# Mutating a minibinder against bacterial glutaredoxin

The target is a bacterial glutaredoxin: MSIEEKLKEQISKNNILIYMKGTPYEPRCGFSAKTVQILIDCEAEFSYVDVLANEEVRAVLPSISDWPTFPQVFVDGELIGGADIVSEMHESGELKKLLNP

The starting binder is: MELLERILARLDREMPDYRRASPAEKEVLRDFLREALEAKRRGENNRELYERYAAEAEAVFGDEDRADAYRERAYRVLRRLYGEEQRRRARQ

A model of the two together, with the target as the first chain:
Amino acid sequence: MSIEEKLKEQISKNNILIYMKGTPYEPRCGFSAKTVQILIDCEAEFSYVDVLANEEVRAVLPSISDWPTFPQVFVDGELIGGADIVSEMHESGELKKLLNP
Amino acid sequence: MELLERILARLDREMPDYRRASPAEKEVLRDFLREALEAKRRGENNRELYERYAAEAEAVFGDEDRADAYRERAYRVLRRLYGEEQRRRARQ
Repeated sequence: MSIEEKLKEQISKNNILIYMKGTPYEPRCGFSAKTVQILIDCEAEFSYVDVLANEEVRAVLPSISDWPTFPQVFVDGELIGGADIVSEMHESGELKKLLNP
Repeated sequence: MELLERILARLDREMPDYRRASPAEKEVLRDFLREALEAKRRGENNRELYERYAAEAEAVFGDEDRADAYRERAYRVLRRLYGEEQRRRARQ
């Protein structure tokens, strides 16, 4: 199974999935830290992938998602955005509704 | 006006951080957007594009978070205008 096929399956199988630099316990960049903290504050149950520990994922995911940066948050198989969009949705209250419909 | 120039004009109007960006920062963003747009027009998976321009942006911006924020915001505009262009062509 190709890395592209594995990523598409991973994205479709997980309700809420964040690809980030580092882990939720030790984020490695400010936007990953902010974004994962927002998910925690929303009391979301999410899966994560540390792209610094998974270089092939880091290289390939942007072409699959059509999104150039990390973090990337997927909900029910759909990219909802990176740090900027997730922050905007959080401030508006939209994110909590999306994560806890 | 070419789509790239429309994207850059939209950034200049809507993104205060872009307006404050140095000439070097604007140039790296322009190069990133040009390459990204060309890849989309060809329907190509360009794995190296994103990593290469991430490294170049970080070197120019001096801060990974700032470089990523600028690229994320610029790419949002690219996706919006490219999508509008594709929908317009589909109607014709």

Every structure here is predicted, and every verdict on binding is computed from those structures rather than measured.

## E72M

Carrying E72M, the binder is probably far weaker than the starting design. In the binder's fifth helix, E72 rests against target W67, G82 and D84 and hydrogen-bonds to the backbone of target A83 and D84. Methionine keeps the bulk but lacks the carboxylate for those bonds, which may be why no reliable complex emerges. The starting design remains the current lead.

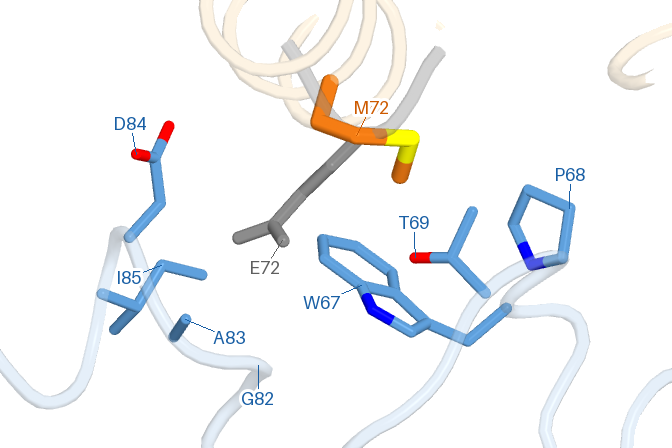
E72M near target W67, G82, A83 and D84, with the old side chain in gray, the new one in orange and target residues in blue. Here and below, any dashes link polar atoms that lie close in one sampled model; the text follows the consensus of the predictions, so the two can differ.

## E72D

Once E72D is in the sequence, affinity is predicted to be much lower. Aspartate preserves the charge, yet the binder has no convincing placement. The shorter side chain may bring its negative charge near target D84 without reaching the backbone that glutamate bonds to.

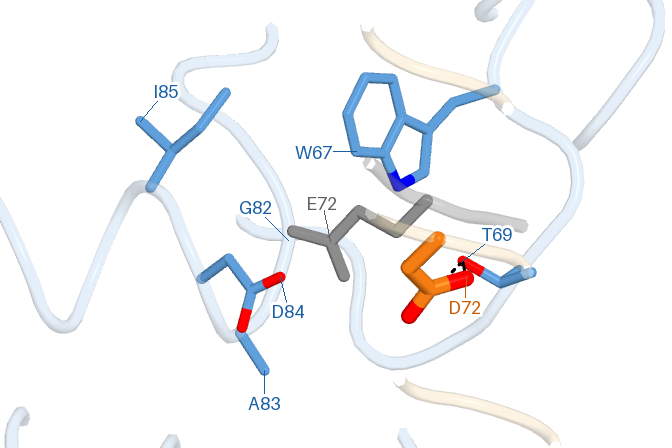
E72D beside target W67, G82, A83 and D84.

## E51W

With E51W, the binder is expected to grip the target less well. E51, in the fourth helix, lies against target A59, while the tryptophan variant has no clear bound arrangement. A bulky aromatic ring may be hard to accommodate here.

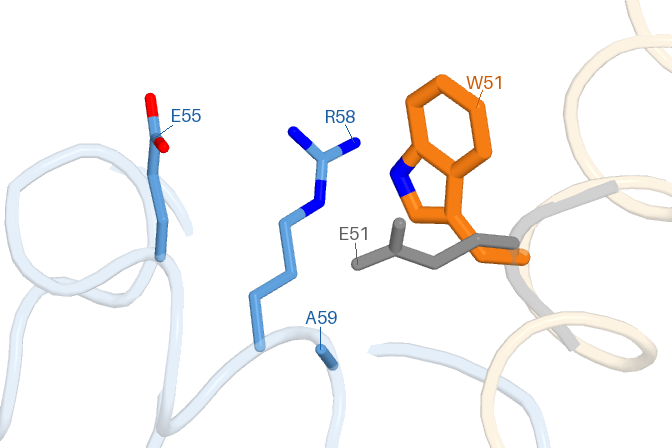
E51W with target E55, R58 and A59.

## E72K

For the modelled complex, E72K is a strongly affinity-reducing mutation. Lysine might seem a natural partner for target D84, but the binder finds no dependable fit. A likely cause is that lysine takes up room while being unable to accept glutamate's hydrogen bonds from the target backbone.

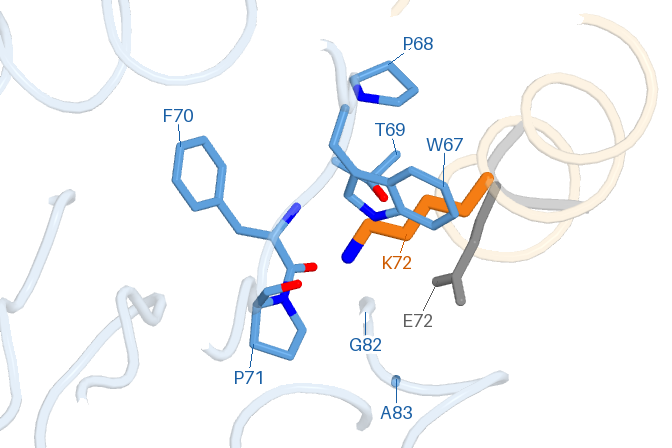
E72K laid onto the earlier design's pose, near target W67, T69, G82 and A83.

## E72A

The prediction flags E72A as a possible affinity gain. Alanine only grazes target W67 and T69, giving up the backbone hydrogen bonds but also removing a negative charge beside target D84. Elsewhere, binder E51 gains a salt bridge to target R58.

Taken together, the variants at this position suggest a cramped spot where a small, neutral side chain does best by staying out of the way. This variant becomes the current lead.

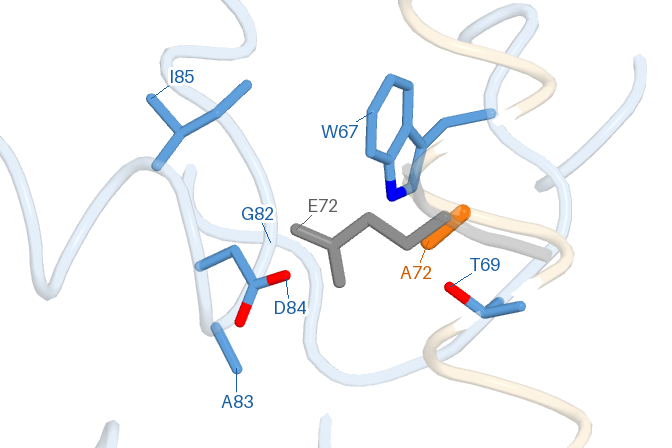
E72A among target W67, T69, A83 and D84.

## R76F

Carrying R76F, the design probably binds far more weakly than the current lead. R76, in the fifth helix, lies along target W67 and I85 and forms a salt bridge with target E88. Phenylalanine offers a hydrophobic surface but no charge, and the missing ion pair may explain why its binding mode is uncertain.

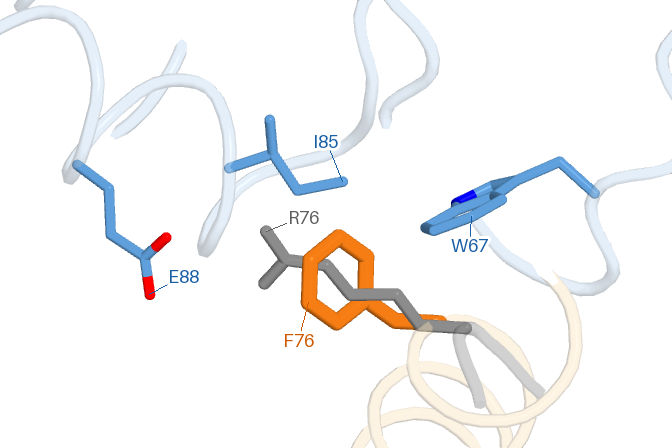
R76F with target W67, I85 and E88.

## K40H

Once K40H is added, computed affinity rises. In the third helix, lysine's salt bridge to target D66 gives way to a hydrogen bond from histidine. Binder Y50 also gains contact with target S63 and a hydrogen bond to target D66, while binder E51 loses its bridge to target R58. The more compact histidine may let this region settle closer. K40H joins E72A in the current lead.

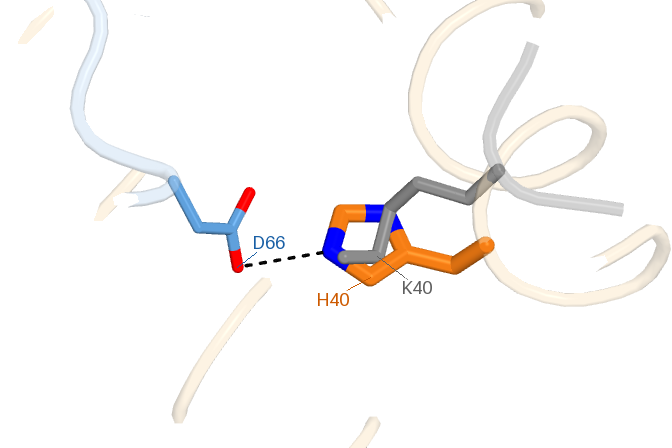
K40H next to target D66.

## E51W alongside E72A and K40H

With E51W in this newer background, the binder's predicted grip is much worse. E51 still sits against target A59 in the current lead, and tryptophan again leaves the complex poorly defined. The intervening mutations apparently do nothing to make the large ring welcome.

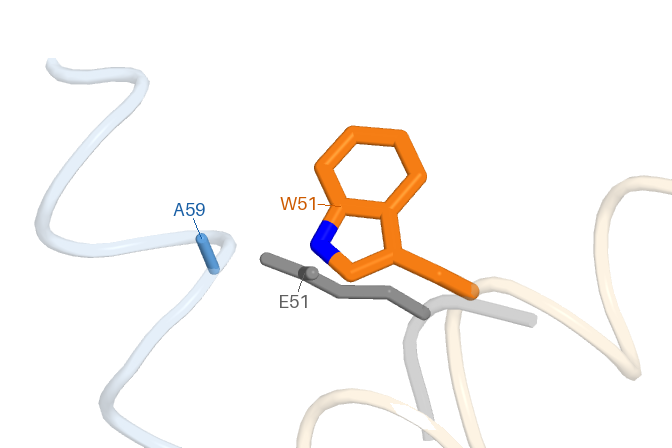
E51W laid onto the earlier design's pose, beside target A59.

## R71K

In the modelled complex, R71K sharply reduces affinity. Arginine at this fifth-helix position leans on target T69, and lysine does the same while keeping the positive charge. The contacts do not explain such a large loss.

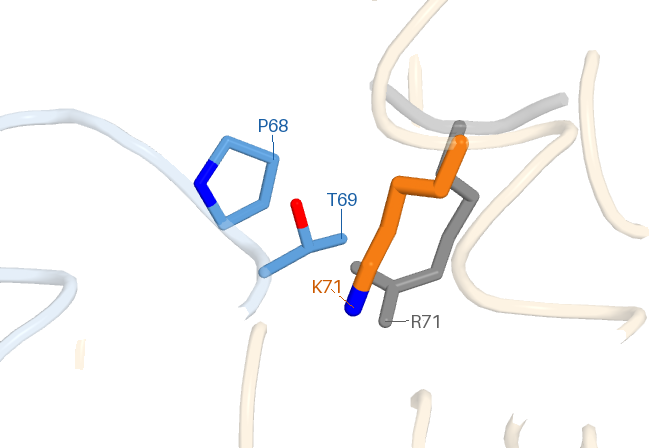
R71K near target P68 and T69.

## Y50F

Y50F is flagged for a large predicted affinity gain. In the fourth helix, tyrosine touches target P62, S63 and P68 and hydrogen-bonds to target D66. Phenylalanine loses that bond and nestles against target P62, D66 and P68. Meanwhile, binder loop residue N46 picks up contact with target S63 and its own hydrogen bond to target D66.

Removing the hydroxyl may let N46 take over the polar role while the ring stays with the prolines. The current lead now carries E72A, K40H and Y50F.

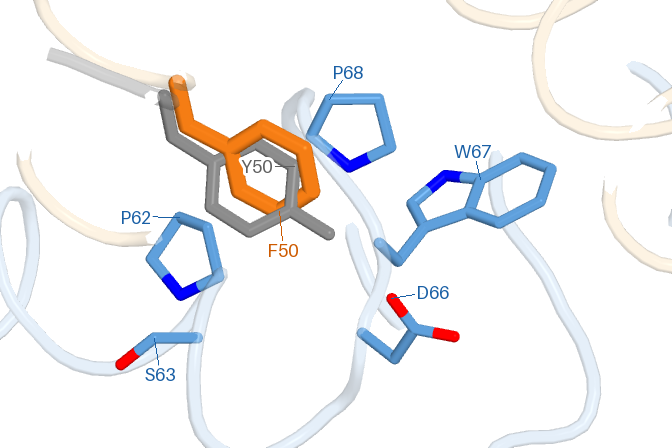
Y50F with target P62, S63, D66 and P68.

## F50I

Carrying F50I, the binder is probably much weaker than the current lead. Isoleucine is also hydrophobic, but no trustworthy bound structure results. Its short, branched shape presumably cannot cover target P62 and P68 as a flat ring does.

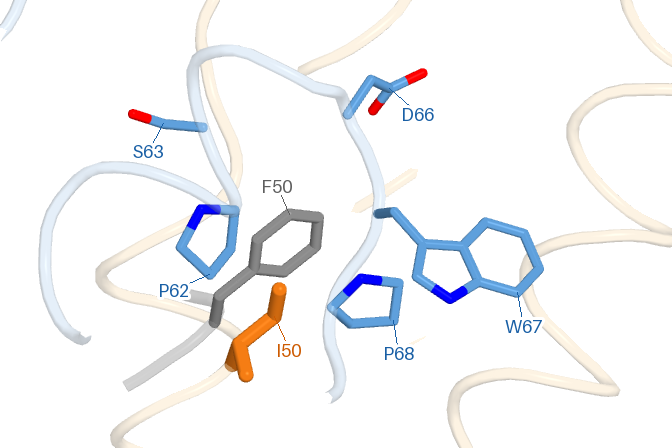
F50I laid onto the earlier design's pose, near target P62, D66 and P68.

## Y75M

Once Y75M is in place, affinity is expected to fall steeply. Y75, in the fifth helix, spans target D66, W67 and P68 and hydrogen-bonds to that aspartate. Methionine has neither the ring nor the hydroxyl, and either loss could account for the binder's uncertain placement.

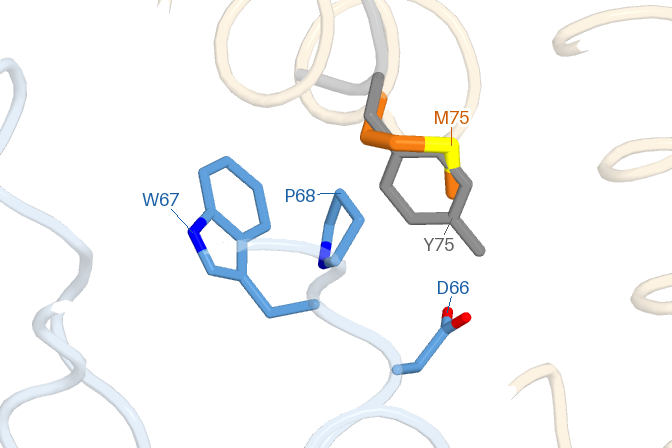
Y75M laid onto the earlier design's pose, beside target D66, W67 and P68.

## E51R

With E51R, the binder is predicted to grip the target about as well as before. In the current lead, E51 only brushes target A59, and arginine makes no lasting contact. Charge seems to matter little at this peripheral position, even though tryptophan fares badly there. The mutation is not carried forward.

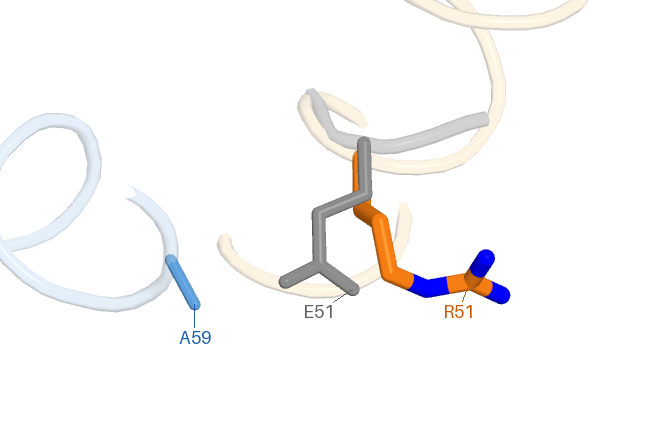
E51R near target A59.

## Y75P

For the computed complex, Y75P is a severely affinity-reducing mutation. Proline cannot reproduce tyrosine's reach across target D66, W67 and P68, and the prediction settles on no clear arrangement. As with methionine, the ring and hydroxyl are gone, and proline may also distort the helix.

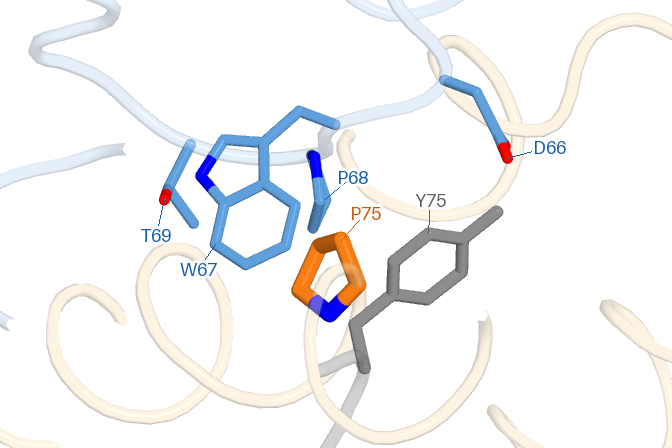
Y75P laid onto the earlier design's pose, with target D66, W67, P68 and T69.

## F50R

The prediction flags F50R as a possible major loss of affinity. Arginine could in principle pair with target D66, but the variant does not dock convincingly. Like the isoleucine result, this suggests that target P62 and P68 favor an aromatic partner.

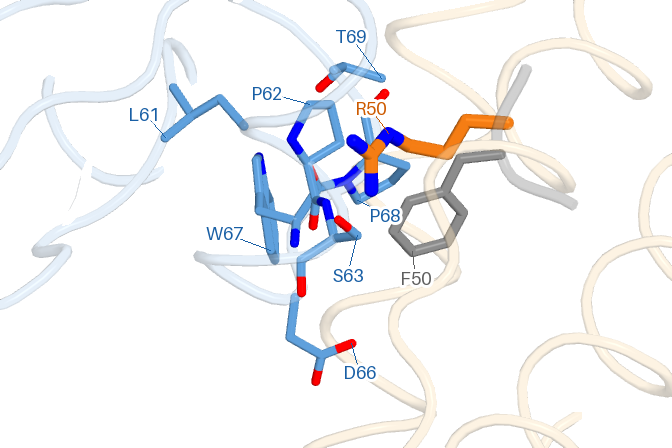
F50R laid onto the earlier design's pose, among target P62, S63, D66 and P68.

## R73L

Carrying R73L, the design probably binds far less tightly than the current lead. R73, in the fifth helix, makes a salt bridge with target D84. Leucine cannot complement that acidic group, which may be why the bound geometry becomes unreliable.

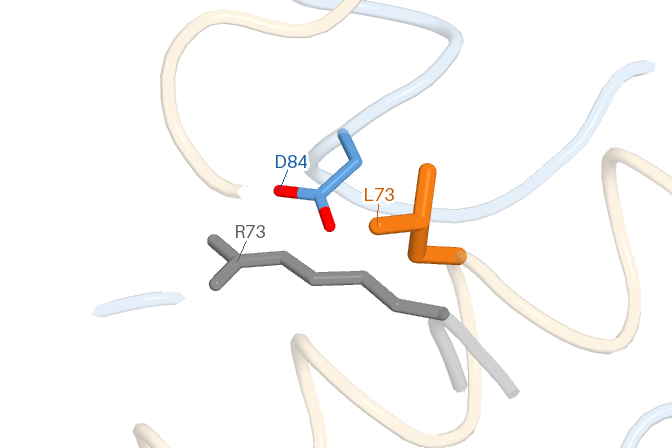
R73L beside target D84.

## D65I

Once D65I is in the sequence, modelled affinity is far lower. D65 sits early in the fifth helix against target F31, seemingly a good neighbor for isoleucine, yet the variant has no well-defined position on the target. That contact alone does not explain the drop, though aspartate may suit the start of a helix better.

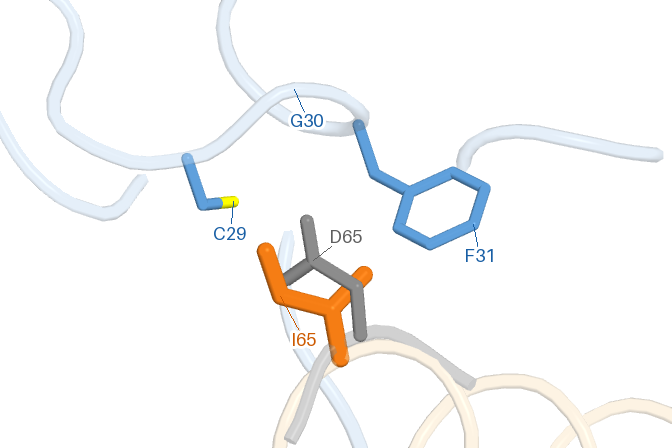
D65I laid onto the earlier design's pose, near target C29, G30 and F31.

## R76W

With R76W, the binder is expected to hold the target much more loosely. Tryptophan keeps arginine's contacts with target W67 and I85 but loses the salt bridge to target E88. Together with R76F, this suggests that hydrophobic contact cannot make up for the missing charge.

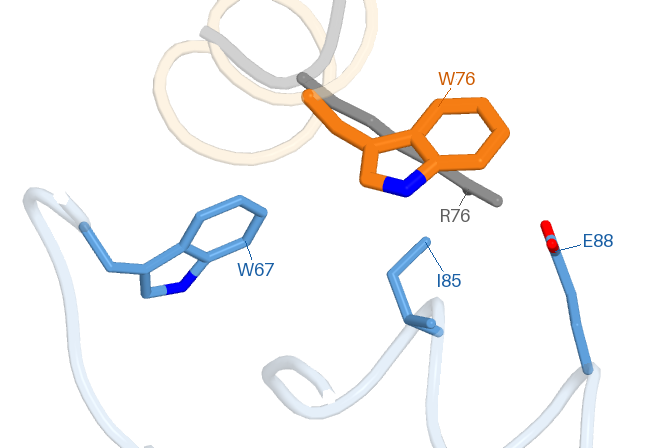
R76W with target W67, I85 and E88.

## The final design: K40H, Y50F and E72A

The best design overall combines K40H, Y50F and E72A. Its interface is modelled with confidence, and it is predicted to bind far better than the starting design.

Its sequence is: MELLERILARLDREMPDYRRASPAEKEVLRDFLREALEAHRRGENNRELFERYAAEAEAVFGDEDRADAYRARAYRVLRRLYGEEQRRRARQ

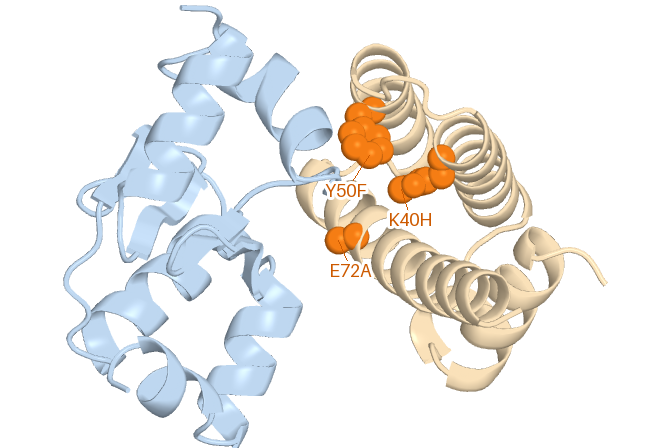
The whole final complex, with the target in pale blue, the binder in pale orange and the side chains that differ from the start as orange spheres.

## What this target wants from a binder

The predictions favor aromatic side chains over target P62, W67 and P68. Phenylalanine does best at binder position 50 and tyrosine at 75, with binder F32 also resting on target P68. The neighboring target D66 gathers polar partners: binder H40, which is favored over lysine, along with N46, Y75 and R79.

Around this patch, the predictions favor complementary charges. Binder R73 pairs with target D84, and binder R76 pairs with target E88 while covering target W67 and I85. Binder E64 and D68 form salt bridges to target K21, although no variant tests them. Binder D65 and R71 are also worth keeping, for reasons the contacts leave unclear.

At binder position 72, the preferred side chain is the small, neutral alanine, while methionine, aspartate and lysine all fall well below the original glutamate. The predictions also argue against removing the rings at binder positions 50 and 75, trading the arginines at 73 and 76 for hydrophobic residues, and placing tryptophan at 51.